# Designing a minibinder against a Bacteroidota PRC-barrel domain-containing protein

Target sequence (possibly one domain of the full protein): MKRSINSLLNYTIKGTDGEIGKVEEFYFDDQTSTIRYMVVKTGGWLSEKKVLISPEVIQKLDCESKILSVNLTQEKIKNSPDIETDKPVSEQQEELIRGYYSWPGYYGKGMYGHMGLGMWGYPLVEVRKTEKEMIQRKMEKHTNDKPYLRSTQEVTGYDIHATDGDIGEVEDFIIDDVSWKIHFLIVETGNWFSGKRVIISPRWIKDVKWQEQTVTINHSKEGVKNSPEYDSSQPISDSYERSLNDYYEK

Starting binder, 70 residues: GRRRPRTPRELLDLMLRDFRPTSPAEREIIAKMARRADRLYRKFGRDSFYRFASRIHRAARVRLARSRRR

Backbone model:
Amino acid sequence: MKRSINSLLNYTIKGTDGEIGKVEEFYFDDQTSTIRYMVVKTGGWLSEKKVLISPEVIQKLDCESKILSVNLTQEKIKNSPDIETDKPVSEQQEELIRGYYSWPGYYGKGMYGHMGLGMWGYPLVEVRKTEKEMIQRKMEKHTNDKPYLRSTQEVTGYDIHATDGDIGEVEDFIIDDVSWKIHFLIVETGNWFSGKRVIISPRWIKDVKWQEQTVTINHSKEGVKNSPEYDSSQPISDSYERSLNDYYEK
Amino acid sequence: GRRRPRTPRELLDLMLRDFRPTSPAEREIIAKMARRADRLYRKFGRDSFYRFASRIHRAARVRLARSRRR
């Protein structure tokens, strides 16, 4: 199901043996547009410690009770690495967290595919990396000192620049609650489009200028204006999503 | 080290004090940030607002600096 990432804020994370905390924000990989972690603020039972939890461990999402059930114990959370959430998550921090939980590593996509094959019995396309290629990628990220994962709350409010001018600000993210991939950004337009919400695909992002808090896209204002109209009062239907994807693919 | 604003009004007052906009373009930047603060406050409430407030204040600072270089 496609849902607003902001709608999941303050959901209760429930472990196998008790409540862990509440969802405070999300971290995503800006290259793959995938939610990599929920930031969970524990309650008084763990002195308000903030922890990162992979969406991969979610067993159940219950919208009526606003509960995310996870396959983790309170003890596992208690002993997890501390994090600093007013900064992007570094690759070193992610490695510590994934090592602690024994979650498949980002660079170890082959581990993720070890159980077998994609839908058609073929290996997943992205799971084959040479050791040298993985080492080179890791060195390049380290030497650039570039932040690896970003908070969705940090990006909220960034300006969106089309090829020919501003179209508004990032307001929200639409995610798939199975793959945890970001499918769309919701943009709040100002006077340019009468305050309407428009939807853009992360694939249209040309560049993100972090110091200027600006997202540049490879589409014109007119191109975005003529896209299928978004009604923010309704869930995103499969037919609307198909219309949007068809519009921007061509 | 500033007192954290807890409401959109307090954030607006802080931004006006810190940035002192002087042109219509600068005032529009502050107005835009104030509207965003109102939306986030209404959506997430007082307990979450302080996190957005610092980010909105930073966004205003960056946009004003860019506007003033033109």

The site is largely polar and rich in acidic side chains. The target's strands supply E24, E25, D159, D166, E169, E171 and E188, along with the basic K50 and K209. Target Q153 and E154 lie in a helix, while loops contribute L9, D86, T156, Q211 and E212.

All structures and binding outcomes here are computational estimates, and none has been measured. Each mutant is made from and compared with the working design, meaning the best so far, and its mutations are carried forward only if it improves on that design.

## Binder helices 2 and 3

K43T, in helix 2, is predicted to leave binding about the same. The starting binder cannot be placed reliably on the target, whereas the mutant's threonine rests against target L9. That small nonpolar contact brings no clear advantage, so K43 stays.

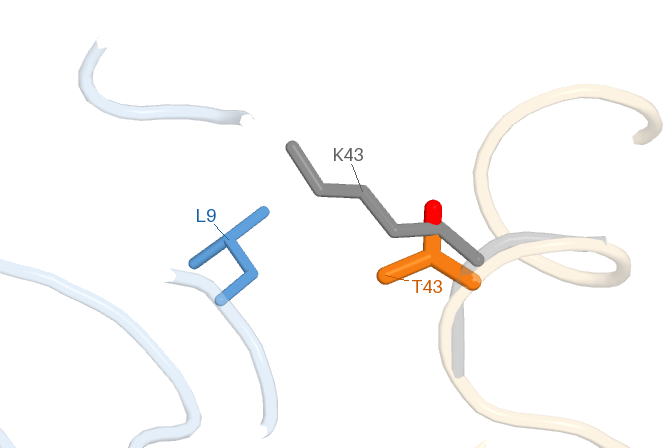
K43T beside target L9, with the old binder overlaid on the new pose, the old side chain in gray, the new one in orange and the target residue in blue. Here and below, any dashes link polar atoms that lie close in one sampled model; the text follows the consensus of the predictions, so the two can differ.

R36Q, also in helix 2, is expected to hurt. Glutamine remains polar but gives up the positive charge, which may matter against an acidic surface. Neither version has a dependable pose in which to check that idea.

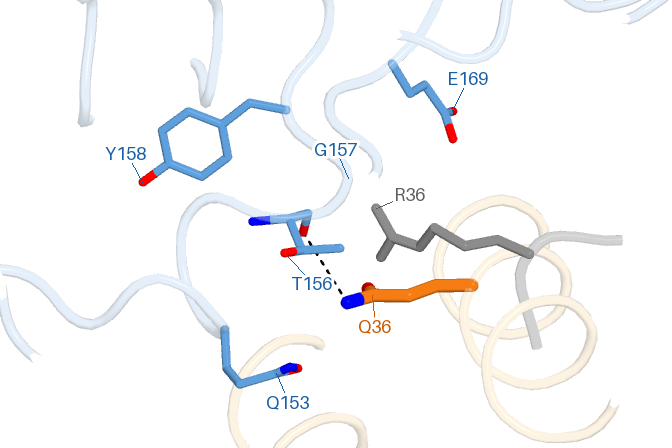
R36Q with target Q153, T156, G157, Y158 and E169.

Together, R51S, F52L, R55L and R63D in helix 3 are predicted to destabilize the complex. The helix loses arginines and an aromatic ring and acquires an acid. With the binder's placement still uncertain, no particular mutation or contact can be blamed.

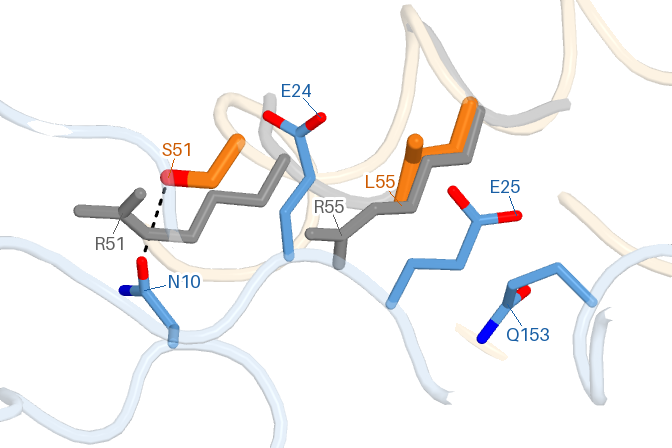
R55L and R51S near target N10, E24, E25 and Q153, with the old binder overlaid on the new pose.

V62S is expected to make little difference. It exchanges a small nonpolar side chain in helix 3 for a hydroxyl-bearing one, and the binding mode remains unresolved. Valine is retained.

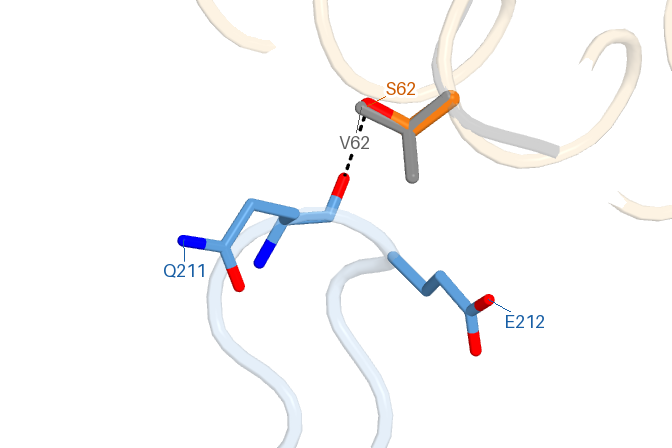
V62S near target Q211 and E212, with the old binder overlaid on the new pose.

The helix 3 combination R51M, R55L, V62P and R63K also leaves predicted binding roughly unchanged and is set aside. Neither design docks convincingly, so the tie is weak evidence that these positions tolerate lost charges or a proline.

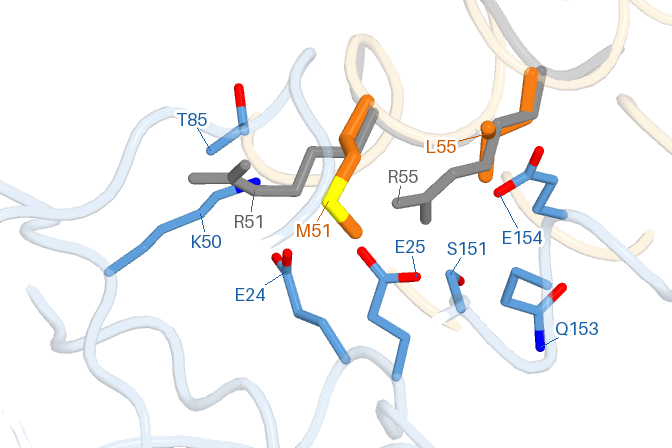
R51M and R55L near target E24, E25, K50 and E154, with the old binder overlaid on the new pose.

R66K, late in helix 3, is predicted to boost binding. The binder now has a defined pose, in which K66 forms a salt bridge with target E212 while lying near the like-charged target K209. Since the charge is conserved, lysine's smaller charged tip may simply fit this spot better. This mutant becomes the working design.

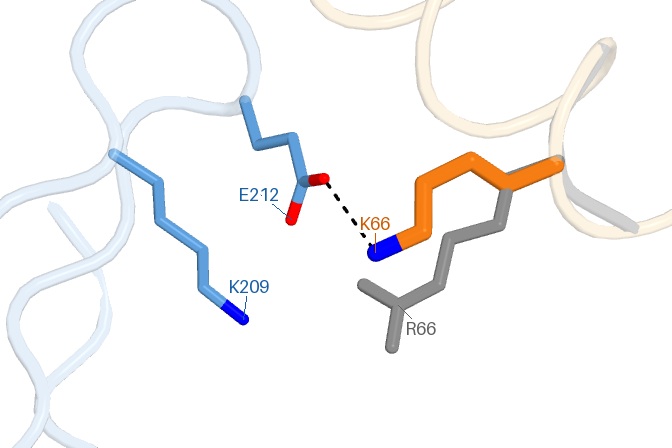
R66K with target K209 and E212, with the old binder overlaid on the new pose.

## Helix 3 opposite target E25 and E154

R55W is predicted to diminish binding. In the working design, R55 lies against target E154 and has a backbone hydrogen bond to target Q213. With tryptophan, the pose becomes uncertain. A rigid, neutral ring probably suits the neighboring glutamate less well than a flexible, positive side chain does.

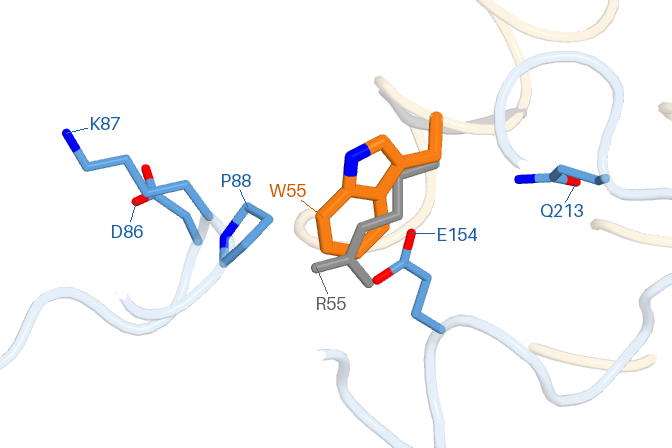
R55W overlaid on the earlier pose, with target D86, K87, P88, E154 and Q213.

R51V is expected to hurt as well. The arginine makes a salt bridge with target E25 and touches target D86, despite the positive target K50 nearby. Valine has neither the reach nor the charge for that pairing, and the mutant has no reliable placement.

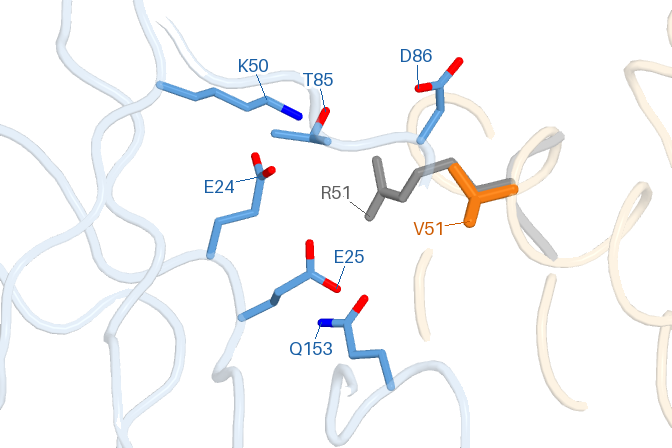
R51V overlaid on the earlier pose, with target E24, E25, K50 and D86.

At the same position, R51Y is predicted to destabilize the complex severely. Tyrosine offers bulk and a hydroxyl but cannot replace the salt bridge to target E25, and again no clear pose emerges. Both substitutions suggest that this pose relies on positive charge at position 51, though the contacts do not explain why tyrosine fares worse.

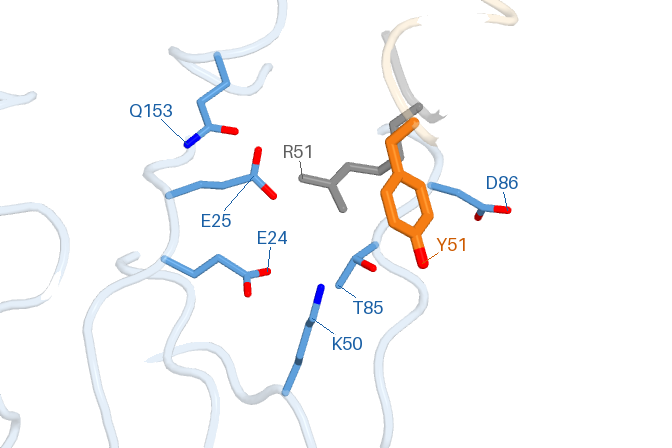
R51Y overlaid on the earlier pose, with target E24, E25, K50 and D86.

## The surface around target T156, D159 and E169

R36H is expected to hurt badly. From helix 2, R36 forms a salt bridge with target D159, lies along target G157 and Y158, and hydrogen bonds to the G157 backbone and to target Q213. Histidine is shorter and mostly uncharged, so it probably cannot sustain this network. The mutant's docking is uncertain.

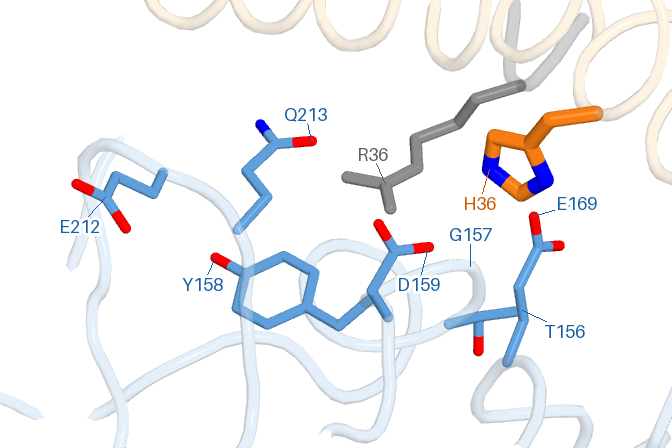
R36H with target G157, Y158, D159, E169 and Q213.

Combining F44T in helix 2 with R51S, R55L and R58L in helix 3 is predicted to diminish binding sharply. F44 normally rests on target Q153 and T156, R51 and R55 engage target E25 and E154, and R58 hydrogen bonds to target Q211. With all of them replaced, the binder has no trustworthy pose. The result agrees with the single mutations at 51 and 55, but does not reveal each position's share.

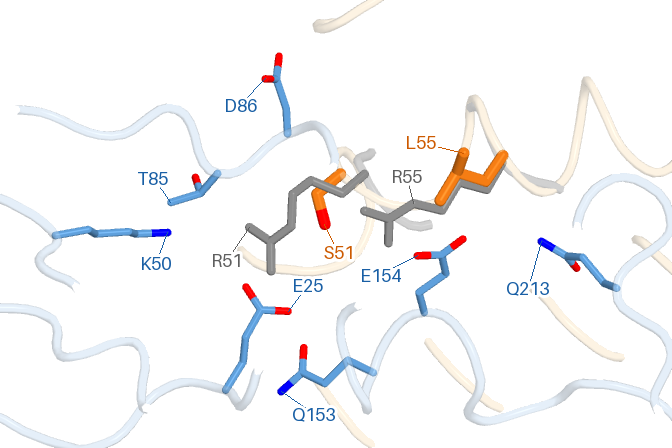
R51S and R55L overlaid on the earlier pose, with target E25, D86, E154 and Q213.

The mutant carrying R36K, L40S, R58H and K66N is predicted to destabilize the complex. K36 keeps the links to target G157 and D159 and adds a salt bridge to target E169, though it lacks arginine's packing and its hydrogen bond to target Q213. H58 preserves the contact with target Q211, and binder R55 gains a salt bridge to target E154.

Meanwhile, S40 loses leucine's contact with target T156, and N66 offers target E212 a hydrogen bond in place of a salt bridge. The losses plausibly outweigh the gains, but no mutation is tested separately here.

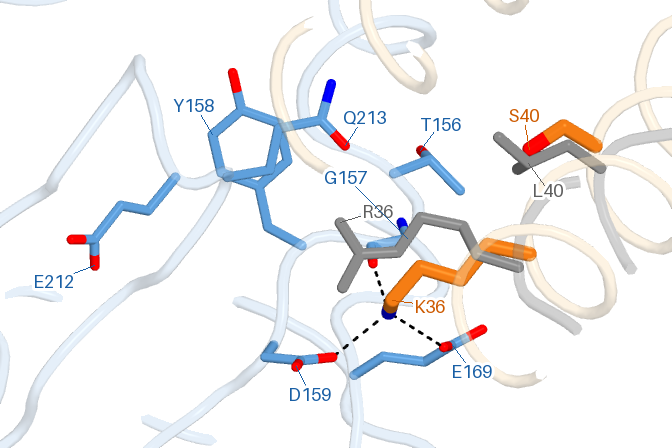
R36K and L40S with target T156, G157, D159 and E169.

K32D, in helix 2, is expected to hurt. Lysine forms salt bridges with target D159 and D166, and aspartate would put a negative charge beside those same acids. Repulsion is a likely reason that the mutant no longer settles into a clear pose.

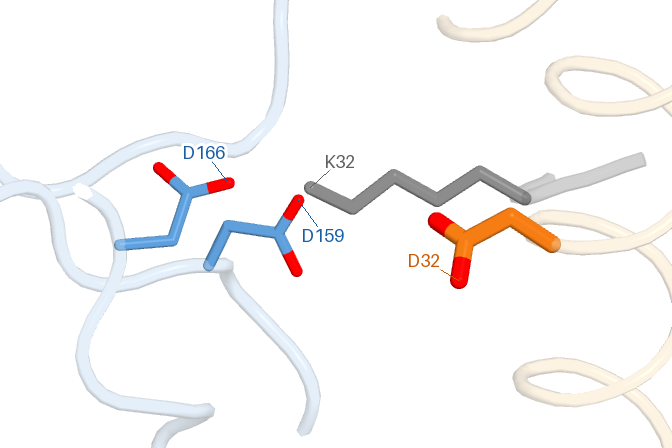
K32D with target D159 and D166.

R39E, L40G, K43E and F44H, all in helix 2, are together predicted to diminish binding greatly. Beforehand, R39 pairs with target E169, K43 hydrogen bonds to the backbone of target E171, and L40, K43 and F44 gather around target T156. Afterward, the binder cannot be placed with confidence. Charge reversal, reduced packing and a helix-loosening glycine could each contribute.

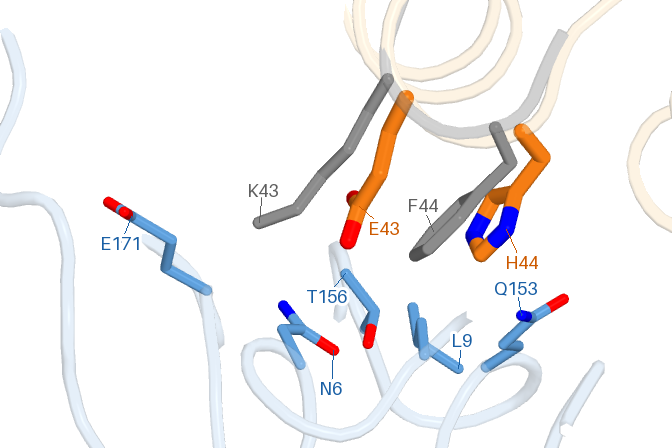
F44H and K43E overlaid on the earlier pose, with target N6, L9, Q153, T156 and E171.

A mutant with R39P and K43L in helix 2 and S48N and R58K in helix 3 is expected to hurt. It removes the side chains that bond to target E169 and E171, and alters those that graze target Q153 and hydrogen bond to target Q211. Proline may also distort helix 2, but the new pose is too uncertain to distinguish these causes.

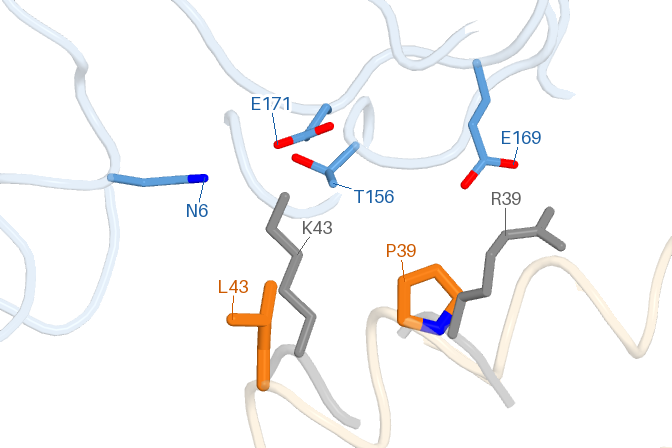
K43L and R39P overlaid on the earlier pose, with target N6, T156, E169 and E171.

L40F alone is predicted to destabilize the complex strongly. Leucine sits against target T156, while the phenylalanine mutant has no well-defined placement. Both residues are hydrophobic, so the ring may be too bulky for the available space. The working design still carries only R66K.

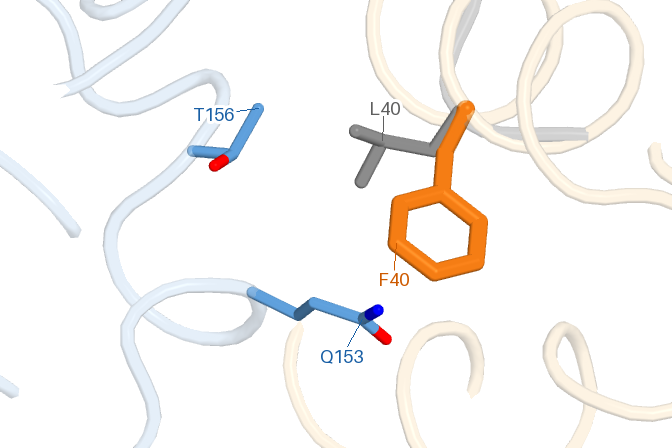
L40F overlaid on the earlier pose, with target Q153 and T156.

R36K and R39K in helix 2, joined by R46P and F52Y in helix 3, are predicted to boost binding substantially. K36 holds on to target D159 and the G157 backbone, and trades arginine's other contacts for a salt bridge with target E169. K39 keeps the pairing with E169 and also reaches target E188.

Position 46 has no lasting target contact before or after, and Y52 loses phenylalanine's contact with target Q153. Binder K43 also stops touching target T156, and R63 loses its hydrogen bond to target T214. The broader salt-bridge network is a plausible source of the gain, but no single mutation can be credited, and R36K also appears in an earlier mutant that fares worse. All four mutations enter the working design.

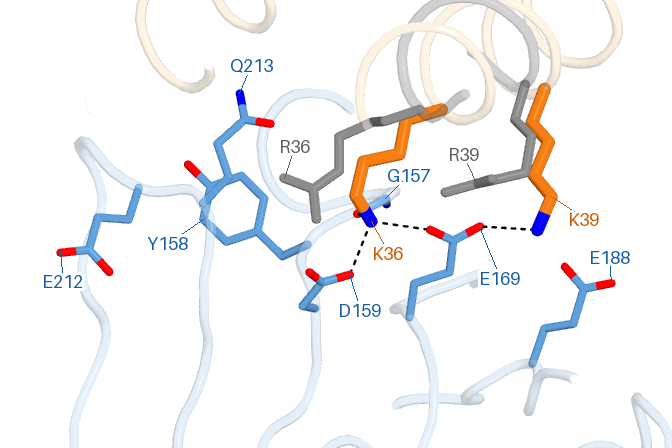
R36K and R39K with target G157, D159, E169 and E188.

## Binder helix 1

L12Y is expected to help. Neither leucine nor tyrosine at this helix 1 position makes a persistent contact with the target, and the differences appear elsewhere. Binder F44 now touches target N6, D47 forms a salt bridge with target K50, and Y52 rests on target E25, while L40 leaves target T156. The tyrosine may adjust how the binder's helices sit together, although the contacts do not establish this. The mutation is kept.

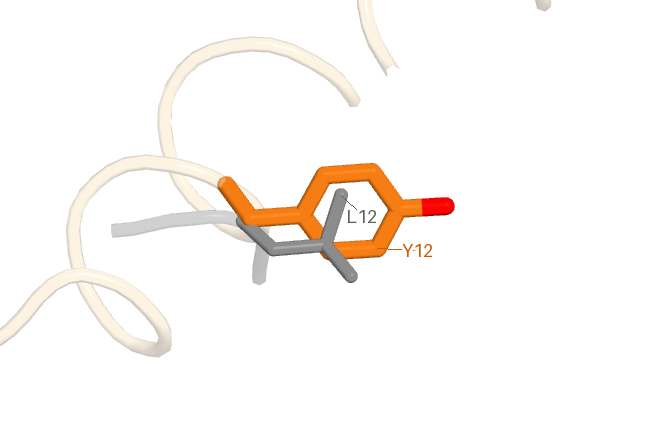
L12Y, with no target residue close enough to be drawn.

## The assembled interface

The best design overall carries L12Y, R36K, R39K, R46P, F52Y and R66K. It is predicted to bind far better than the starting binder, and its interface is modelled with confidence.

Final sequence: GRRRPRTPRELYDLMLRDFRPTSPAEREIIAKMARKADKLYRKFGPDSFYRYASRIHRAARVRLAKSRRR

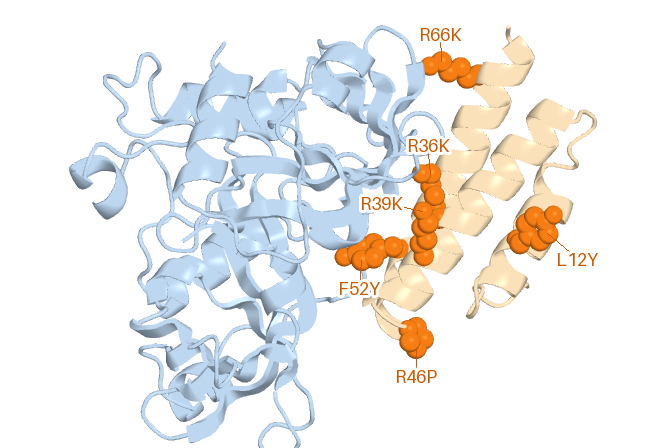
The whole final complex, with the target in pale blue, the binder in pale orange and side chains that differ from the start as orange spheres.

The predictions favor a binder that presents long, positive side chains to this target's acids. On helix 2, K32 pairs with target D159 and D166, K36 with target D159 and E169, and K39 with target E169 and E188. K43 reaches the backbone of target E171, and the aromatic F44 fits against target N6, L9, Q153 and T156.

On helix 3, the favored arrangement has R51 pairing with target E24 and E25, R55 with target E154, and K66 with target E212. R63 pairs with target D159 and, in the final model, again hydrogen bonds to target T214. The polar S48, Y52 and R58 hydrogen bond to target Q153, S151 and Q211, respectively, while the small A59 and V62 sit against the target's Q211 to Q213 stretch. Binder D47 shows that an acid can find a partner in target K50, though it also lies near target E24.

The predictions disfavor an acid at binder position 32, glutamine or histidine at 36, phenylalanine at 40, valine or tyrosine at 51, and tryptophan at 55. They also disfavor stripping several charged and packing residues from an established interface. They lean toward keeping the positive charges, trying lysine in place of arginine at individual sites, and exploring positions such as 12 that lie outside the contact surface.